Shaping a minibinder against a bacterial DUF2293 protein

The target was a bacterial DUF2293 domain-containing protein, possibly represented here by a single domain. Its binding site was a mostly helical surface where aromatic and aliphatic side chains lay among acidic ones.

Target sequence: MNRREAIESAVRILAPRIPRHEFEAVTDHALGSRGLHAASPETAAWLSLTAYIRHRLTDYDDLLNDGYDMESARFFVLDDMNGILEEWGSPRRVQAEDEPE

Starting minibinder, 92 residues: MSEEEKKKLIDEVLEVLEKGKGKSKEELIEKAGKKLRKVKGKYSKKDIVEMFVLAFQMVKVLVDPDLSEEEKKEKLNELAKEFRKVVMRASQ

The two are predicted to dock like this:
């Protein structure tokens, strides 16, 4: 199994009901991100999934642009992120201080 | 929200912090956040964000190992005053 296939499999396990467009974006990010090259496919998939949700599907970036610090912005969007993960069927949740950017 | 509902929310959030001595930062954040999420749709986005930020700042003060008890009391009182002001603002 090549790395792309391993990442795709991990994303489907982590988010079984992820829409096709988001699935492709998350997978491409996990493969293309230099910071994730050394990560396991499972770790790369999770970090890319949560980054996509945070930056594209919540107010996180808007809060940073409004002058709120990262920690406050992460705290505010936590429930929104976990709502999306639940909608996509994920067995996993983001916790207040567990996930890096 | 009625004035009484707003006062109840204030009391509930501040009670989490007052009874939170010895609890972890993560536990306090979760408990305070739970109270605020119940009213998220009853306030403008700007006001609910400010409530979350103020609650989070109060937790950070409470658990800060570098602040004296006197400094914590003063900072928490000031933040609580701001929190009350935001909550008592007219809801959407």
């Amino acid at each position: 199994m090549n790395r792309r296939e391993a990442i795709e499999s991990a994303v489907r396990i982590l988010a079984p009901r992820i829409p096709r467009h988001e699935f492709e974006a998350v997978t491409d990010h996990a493969l293309g991100s230099r910071g994730l090259h050394a990560a396991s496919p499972e770790t790369a998939a999770w970090l890319s999934l949560t980054a996509y949700i945070r930056h594209r599907l919540t107010d996180y970036d808007d809060l940073l642009n409004d002058g709120y610090d990262m920690e406050s912005a992460r705290f505010f969007v936590l429930d929104d992120m976990n709502g999306i993960l639940e909608e996509w069927g994920s067995p996993r949740r983001v916790q207040a201080e567990d996930e890096p950017e | 929200m009625s004035e009484e509902e707003k006062k109840k929310l204030i009391d509930e959030v501040l009670e989490v912090l007052e009874k939170g001595k010895g609890k972890s930062k993560e536990e306090l954040i979760e408990k305070a956040g739970k109270k605020l999420r119940k009213v998220k749709g009853k306030y403008s986005k700007k006001d609910i964000v400010e409530m979350f930020v103020l609650a989070f700042q109060m937790v950070k003060v409470l658990v800060d190992p570098d602040l004296s008890e006197e400094e914590k009391k003063e900072k928490l009182n000031e933040l609580a005053k701001e929190f009350r002001k935001v909550v008592m603002r007219a809801s959407q």

All structures and binding effects were computed, and experiments might show otherwise. Each round mutated the best design so far, initially the starting binder, and only predicted improvements were carried forward.

Round 1 changed isoleucine 29 to valine, lysine 40 to isoleucine and valine 49 to phenylalanine. On binder helix 2, Ile29 had touched target Phe75 and Ala96, and Lys40 had met Phe76 and paired with Asp80. On helix 3, Val49 had touched target Leu63, Tyr68 and Phe76. With these mutations, the target was predicted to find the binder a looser partner. No reliable binding geometry emerged, leaving the cause unresolved.

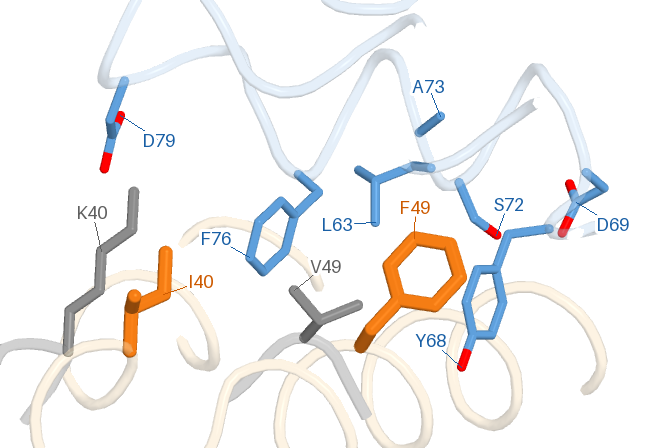
Valine 49 to phenylalanine and lysine 40 to isoleucine, with old side chains gray, new ones orange and target residues, including Tyr68 and Phe76, blue. Throughout, dashed lines are the polar contacts of just the one model drawn; the discussion ignores those that don't recur across predictions.

Round 2 changed arginine 37 to glutamate, phenylalanine 56 to histidine and lysine 60 to alanine. Arg37, on helix 2, had formed a salt bridge with target Asp79. On helix 3, Phe56 had rested against target Glu71, Ser72 and Phe75, while Lys60 grazed Asp69 and Glu71. Following these mutations, the modelled complex showed impaired binding. Its arrangement was uncertain, but charge repulsion or lost aromatic packing may have contributed.

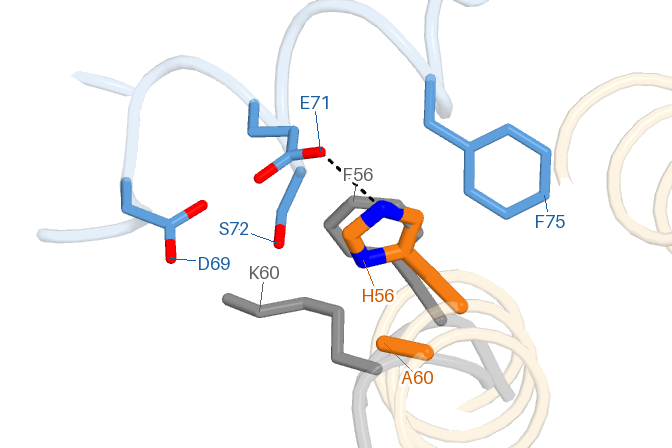
Phenylalanine 56 to histidine and lysine 60 to alanine, near target Glu71, Ser72 and Phe75.

Round 3 changed lysine 45 to phenylalanine on helix 3, where the lysine had paired with target Asp59. With this in place, predicted binding was about the same. The ring lay against target Asp59, Leu63 and Phe76, so added packing perhaps offset the lost salt bridge.

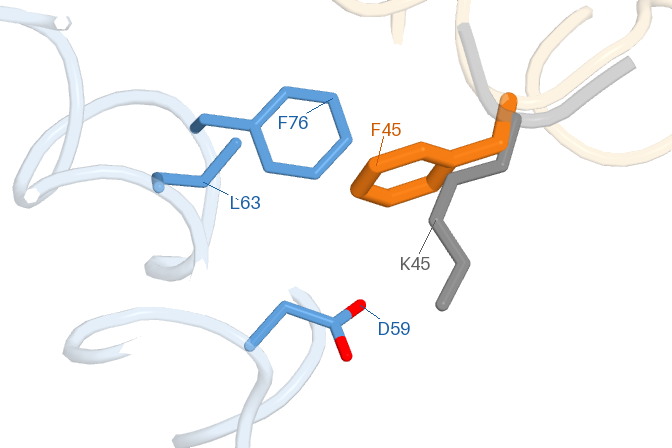
Lysine 45 to phenylalanine, beside target Asp59, Leu63 and Phe76.

Round 4 changed glycine 33 to phenylalanine and lysine 45 to arginine. Gly33, on helix 2, had just reached target Phe75, and Lys45 had paired with Asp59. The variant was computed to be the weaker binder. It could not be placed reliably, and neither mutation could be singled out.

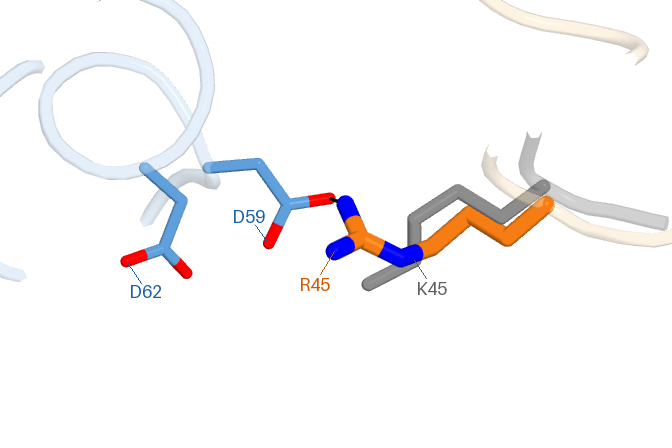
Lysine 45 to arginine, near target Asp59 and Asp62.

Round 5 changed glycine 33 to leucine, near target Phe75, and lysine 40 to tyrosine, beside target Phe76 and Asp80. In the prediction, the pair neither helped nor hurt binding. The binder shifted, Leu33 and Tyr40 only brushed the two target rings, and binder Glu26 settled against Phe75, possibly compensating for the missing salt bridge.

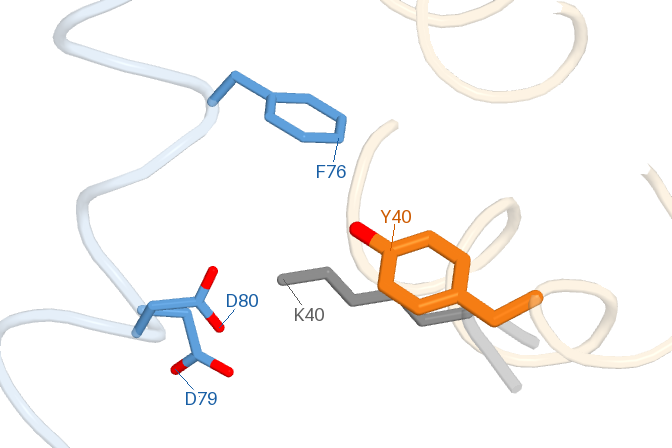
Lysine 40 to tyrosine, near target Phe76, Asp79 and Asp80.

Round 6 changed isoleucine 29 to leucine, at the contact with target Phe75 and Ala96. This binder was a far stronger predicted hit and became the best design so far. Leu29 touched the same residues, while binder Lys25 lost its salt bridge to target Glu71. These contacts did not explain the gain, though leucine, branching farther from the backbone, may have suited the helix better.

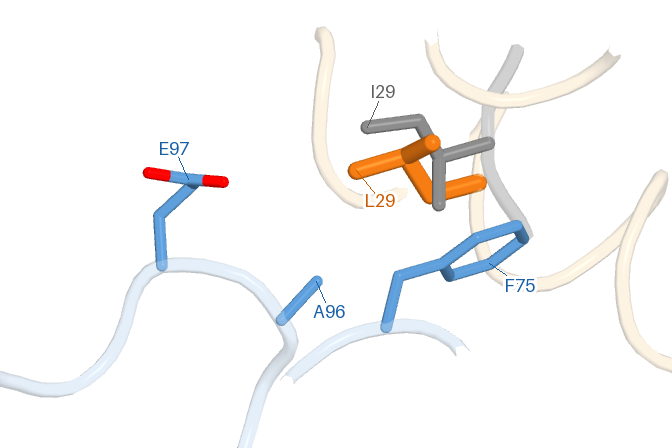
Isoleucine 29 to leucine, near target Phe75, Ala96 and Glu97.

Round 7 changed phenylalanine 52 to glutamine, valine 53 to histidine and lysine 60 to arginine, all on helix 3. Phe52 had touched target Phe75 and Phe76, Val53 had touched Tyr68, and Lys60 by then paired with Glu71. The target was expected to find this variant a far looser partner. No dependable complex formed in the model, plausibly because polar groups had replaced hydrophobic ones facing the target's rings.

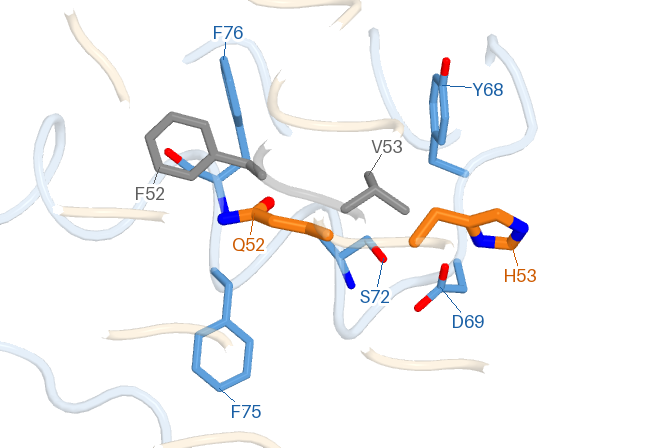
Phenylalanine 52 to glutamine and valine 53 to histidine, near target Tyr68, Phe75 and Phe76.

Round 8 changed arginine 37 to leucine, valine 49 to methionine and lysine 60 to tyrosine. Arg37 had touched target Asp79, Val49 had met Leu63, Tyr68 and Phe76, and Lys60 had paired with Glu71. Following these mutations, the complex showed improved predicted binding, and all three were kept. Leu37 lay against target Phe75 and Leu78, Met49 additionally reached Ser72, and Tyr60 made only glancing contact.

The binder also shifted. Its Glu30 met target Ala96, and Lys40 gained a salt bridge to Asp79 and a hydrogen bond to the Phe76 backbone. Binder Lys25, Glu26 and Leu29 left target Glu97, Gln95 and Ala96, respectively. Fuller hydrophobic packing probably helped, but no single mutation could be credited.

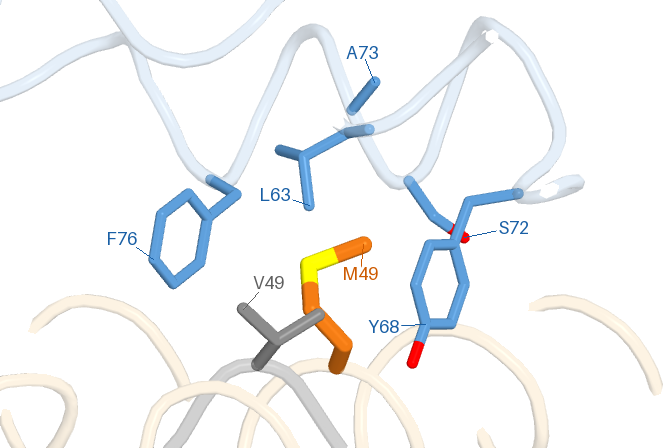
Valine 49 to methionine, among target Leu63, Tyr68, Ser72 and Phe76.

Round 9 changed glutamate 30 to valine and glutamate 50 to aspartate. Glu30, on helix 2, had touched target Ala96 close to acidic Glu97, while Glu50, on helix 3, had no lasting contact. With both in place, predicted binding was stronger, and they were carried forward. Val30 lay against target Ala96 and Glu97, and Asp50 grazed Tyr68. Relief of charge repulsion was a likely reason, although the mutations were not tested separately.

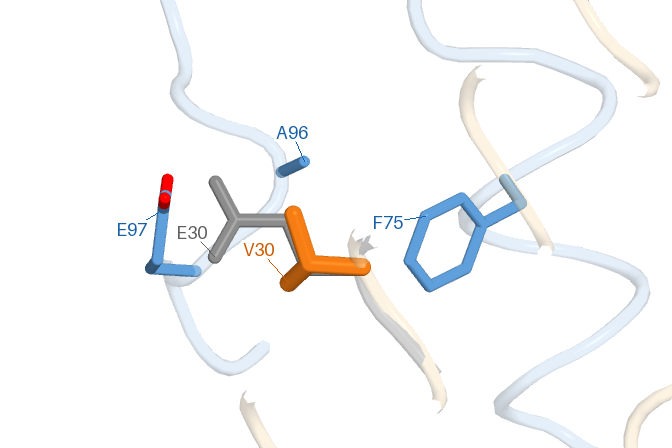
Glutamate 30 to valine, near target Phe75, Ala96 and Glu97.

Round 10 changed lysine 23 to methionine in a loop and asparagine 77 to lysine on helix 4, neither in sustained contact with the target. The variant was predicted to bind about as well as the best design so far. The new residues also stayed off the interface.

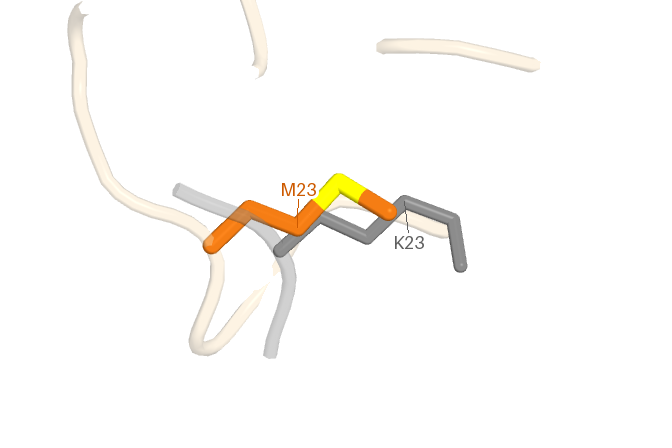
Lysine 23 to methionine, with no target residue nearby.

Round 11 changed aspartate 11 to lysine on helix 1, serine 44 to aspartate in a loop and glutamate 82 to lysine on helix 4. None had engaged the target steadily. Together they neither helped nor hurt computed binding, consistent with their forming no new contacts.

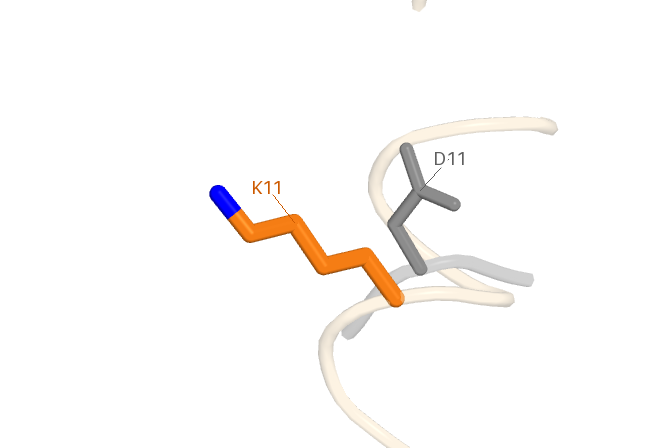
Aspartate 11 to lysine, with no target residue in range.

Round 12 changed lysine 73 to glutamate and lysine 85 to glutamate, both off the interface on helix 4. This binder was a weaker predicted hit. Neither glutamate engaged the target, so contacts gave no explanation, though added negative charge might have disfavored an acidic partner.

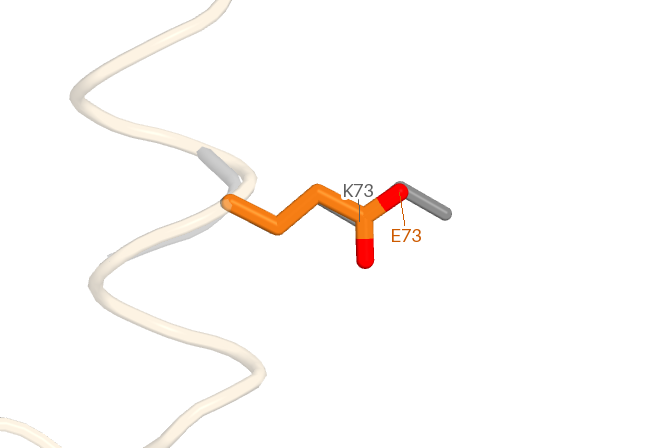
Lysine 73 to glutamate, with no target residue close by.

Round 13 changed glutamate 82 to lysine alone, again outside the interface. The target was predicted to find this an essentially unchanged partner. Lys82 made no lasting contact, and distant positive charge apparently offered little.

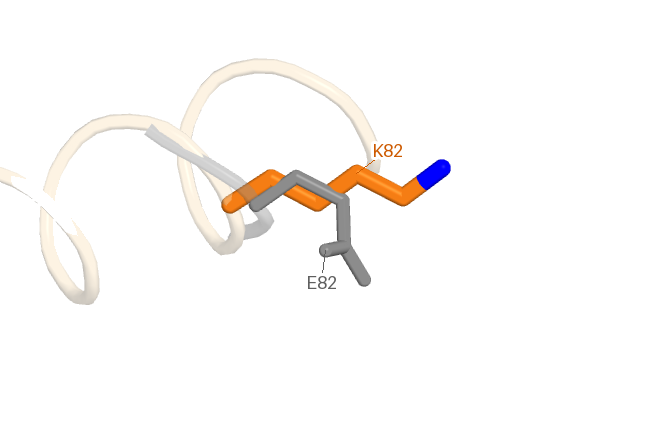
Glutamate 82 to lysine, with no target residue nearby.

Round 14 changed alanine 90 to glycine, in a binder loop without steady target contact. Following this mutation, the modelled complex showed impaired binding. Gly90 also stayed clear of the target, leaving the loss unexplained by contacts.

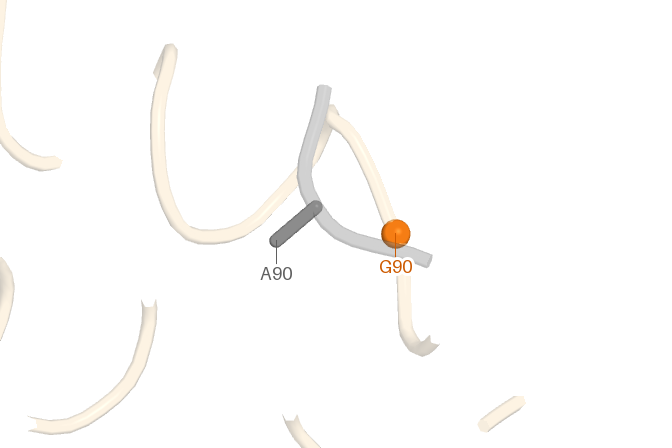
Alanine 90 to glycine, with no target residue in range.

Round 15 changed isoleucine 48 to lysine and phenylalanine 56 to arginine on helix 3. Ile48 had rested on target Phe76, and Phe56 on Glu71, Ser72 and Phe75. With these in place, predicted binding was far weaker. No trustworthy placement was found. Charged side chains probably made poor partners for the target's rings, despite the surrounding acids.

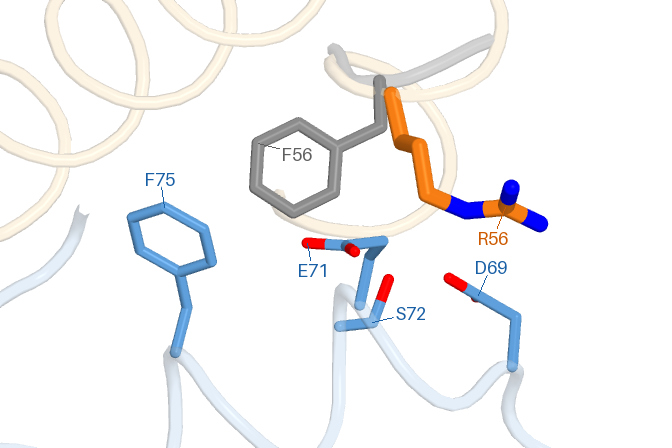
Phenylalanine 56 to arginine, overlaid on the earlier design's pose near target Glu71, Ser72 and Phe75.

Round 16 changed lysine 45 to phenylalanine, phenylalanine 52 to leucine and tyrosine 60 to alanine. Lys45 had paired with target Asp59 and touched Leu63 and Phe76, Phe52 had met Ser72, Phe75 and Phe76, and Tyr60 had grazed Glu71. The variant was computed to be a far weaker binder, with no well-defined position. Losing the Phe52 ring was a plausible cause, since Phe45 had been tolerated, albeit in an earlier design.

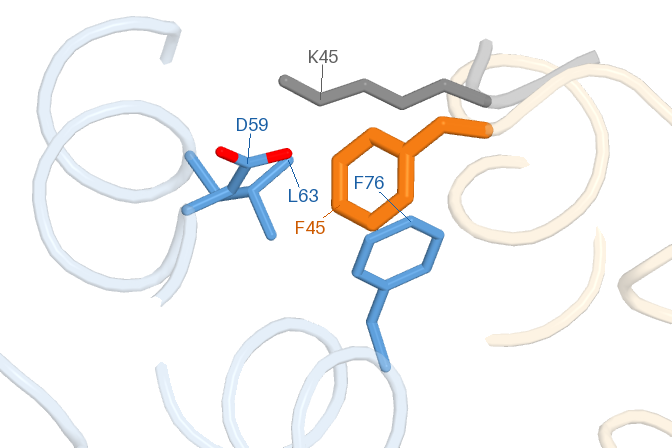
Lysine 45 to phenylalanine, overlaid on the earlier design's pose near target Asp59, Leu63 and Phe76.

Round 17 changed isoleucine 48 to leucine, at the contact with target Phe76. The mutation greatly hurt predicted binding. Leu48 still touched Phe76, so contacts alone did not explain the loss, and exact side-chain shape may have mattered.

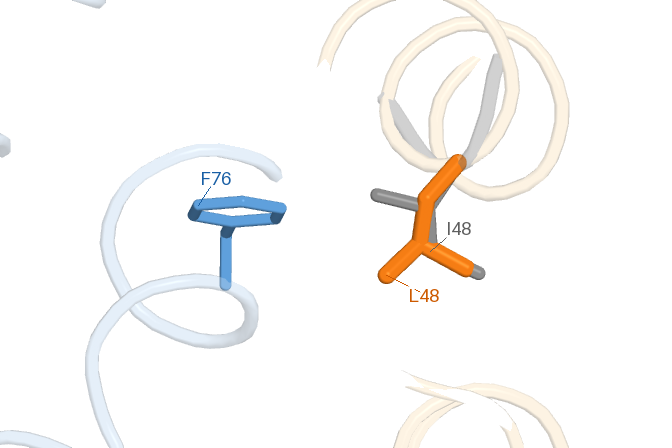
Isoleucine 48 to leucine, beside target Phe76.

The best design overall came from round 9 and carried Leu29, Val30, Leu37, Met49, Asp50 and Tyr60. Its interface was confidently modelled, and its predicted binding was far better than that of the starting design.

Final sequence: MSEEEKKKLIDEVLEVLEKGKGKSKEELLVKAGKKLLKVKGKYSKKDIMDMFVLAFQMVYVLVDPDLSEEEKKEKLNELAKEFRKVVMRASQ

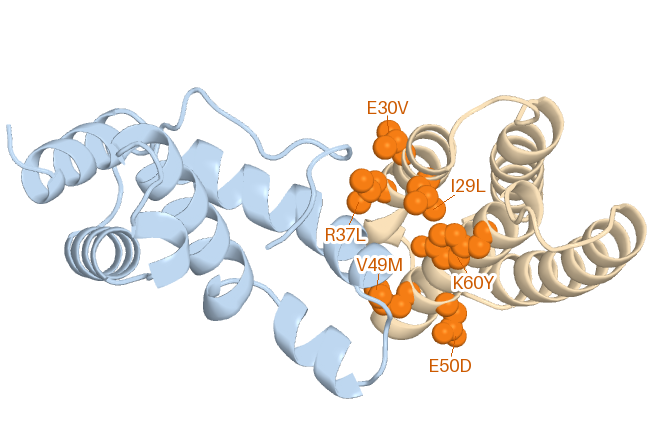
The final complex, with the target pale blue, the binder pale orange and side chains that differ from the start as orange spheres.

The predictions favored a hydrophobic binder face over target Tyr68, Phe75 and Phe76, built from isoleucine at 48, methionine at 49, valine at 53, phenylalanines at 52 and 56, and leucine at 37. Beside it, they favored leucine at 29 and, as part of a pair of mutations, uncharged valine at 30 near target Glu97. Binder Lys40 and Lys45 complemented target Asp79, Asp80 and Asp59, although aromatic replacements were tolerated early on. The predictions disfavored combinations that put polar or charged residues on the hydrophobic face or removed its rings, as well as the paired glutamates at 73 and 85 and glycine at 90. Even isomers were not interchangeable: leucine was strongly preferred at 29, and isoleucine at 48.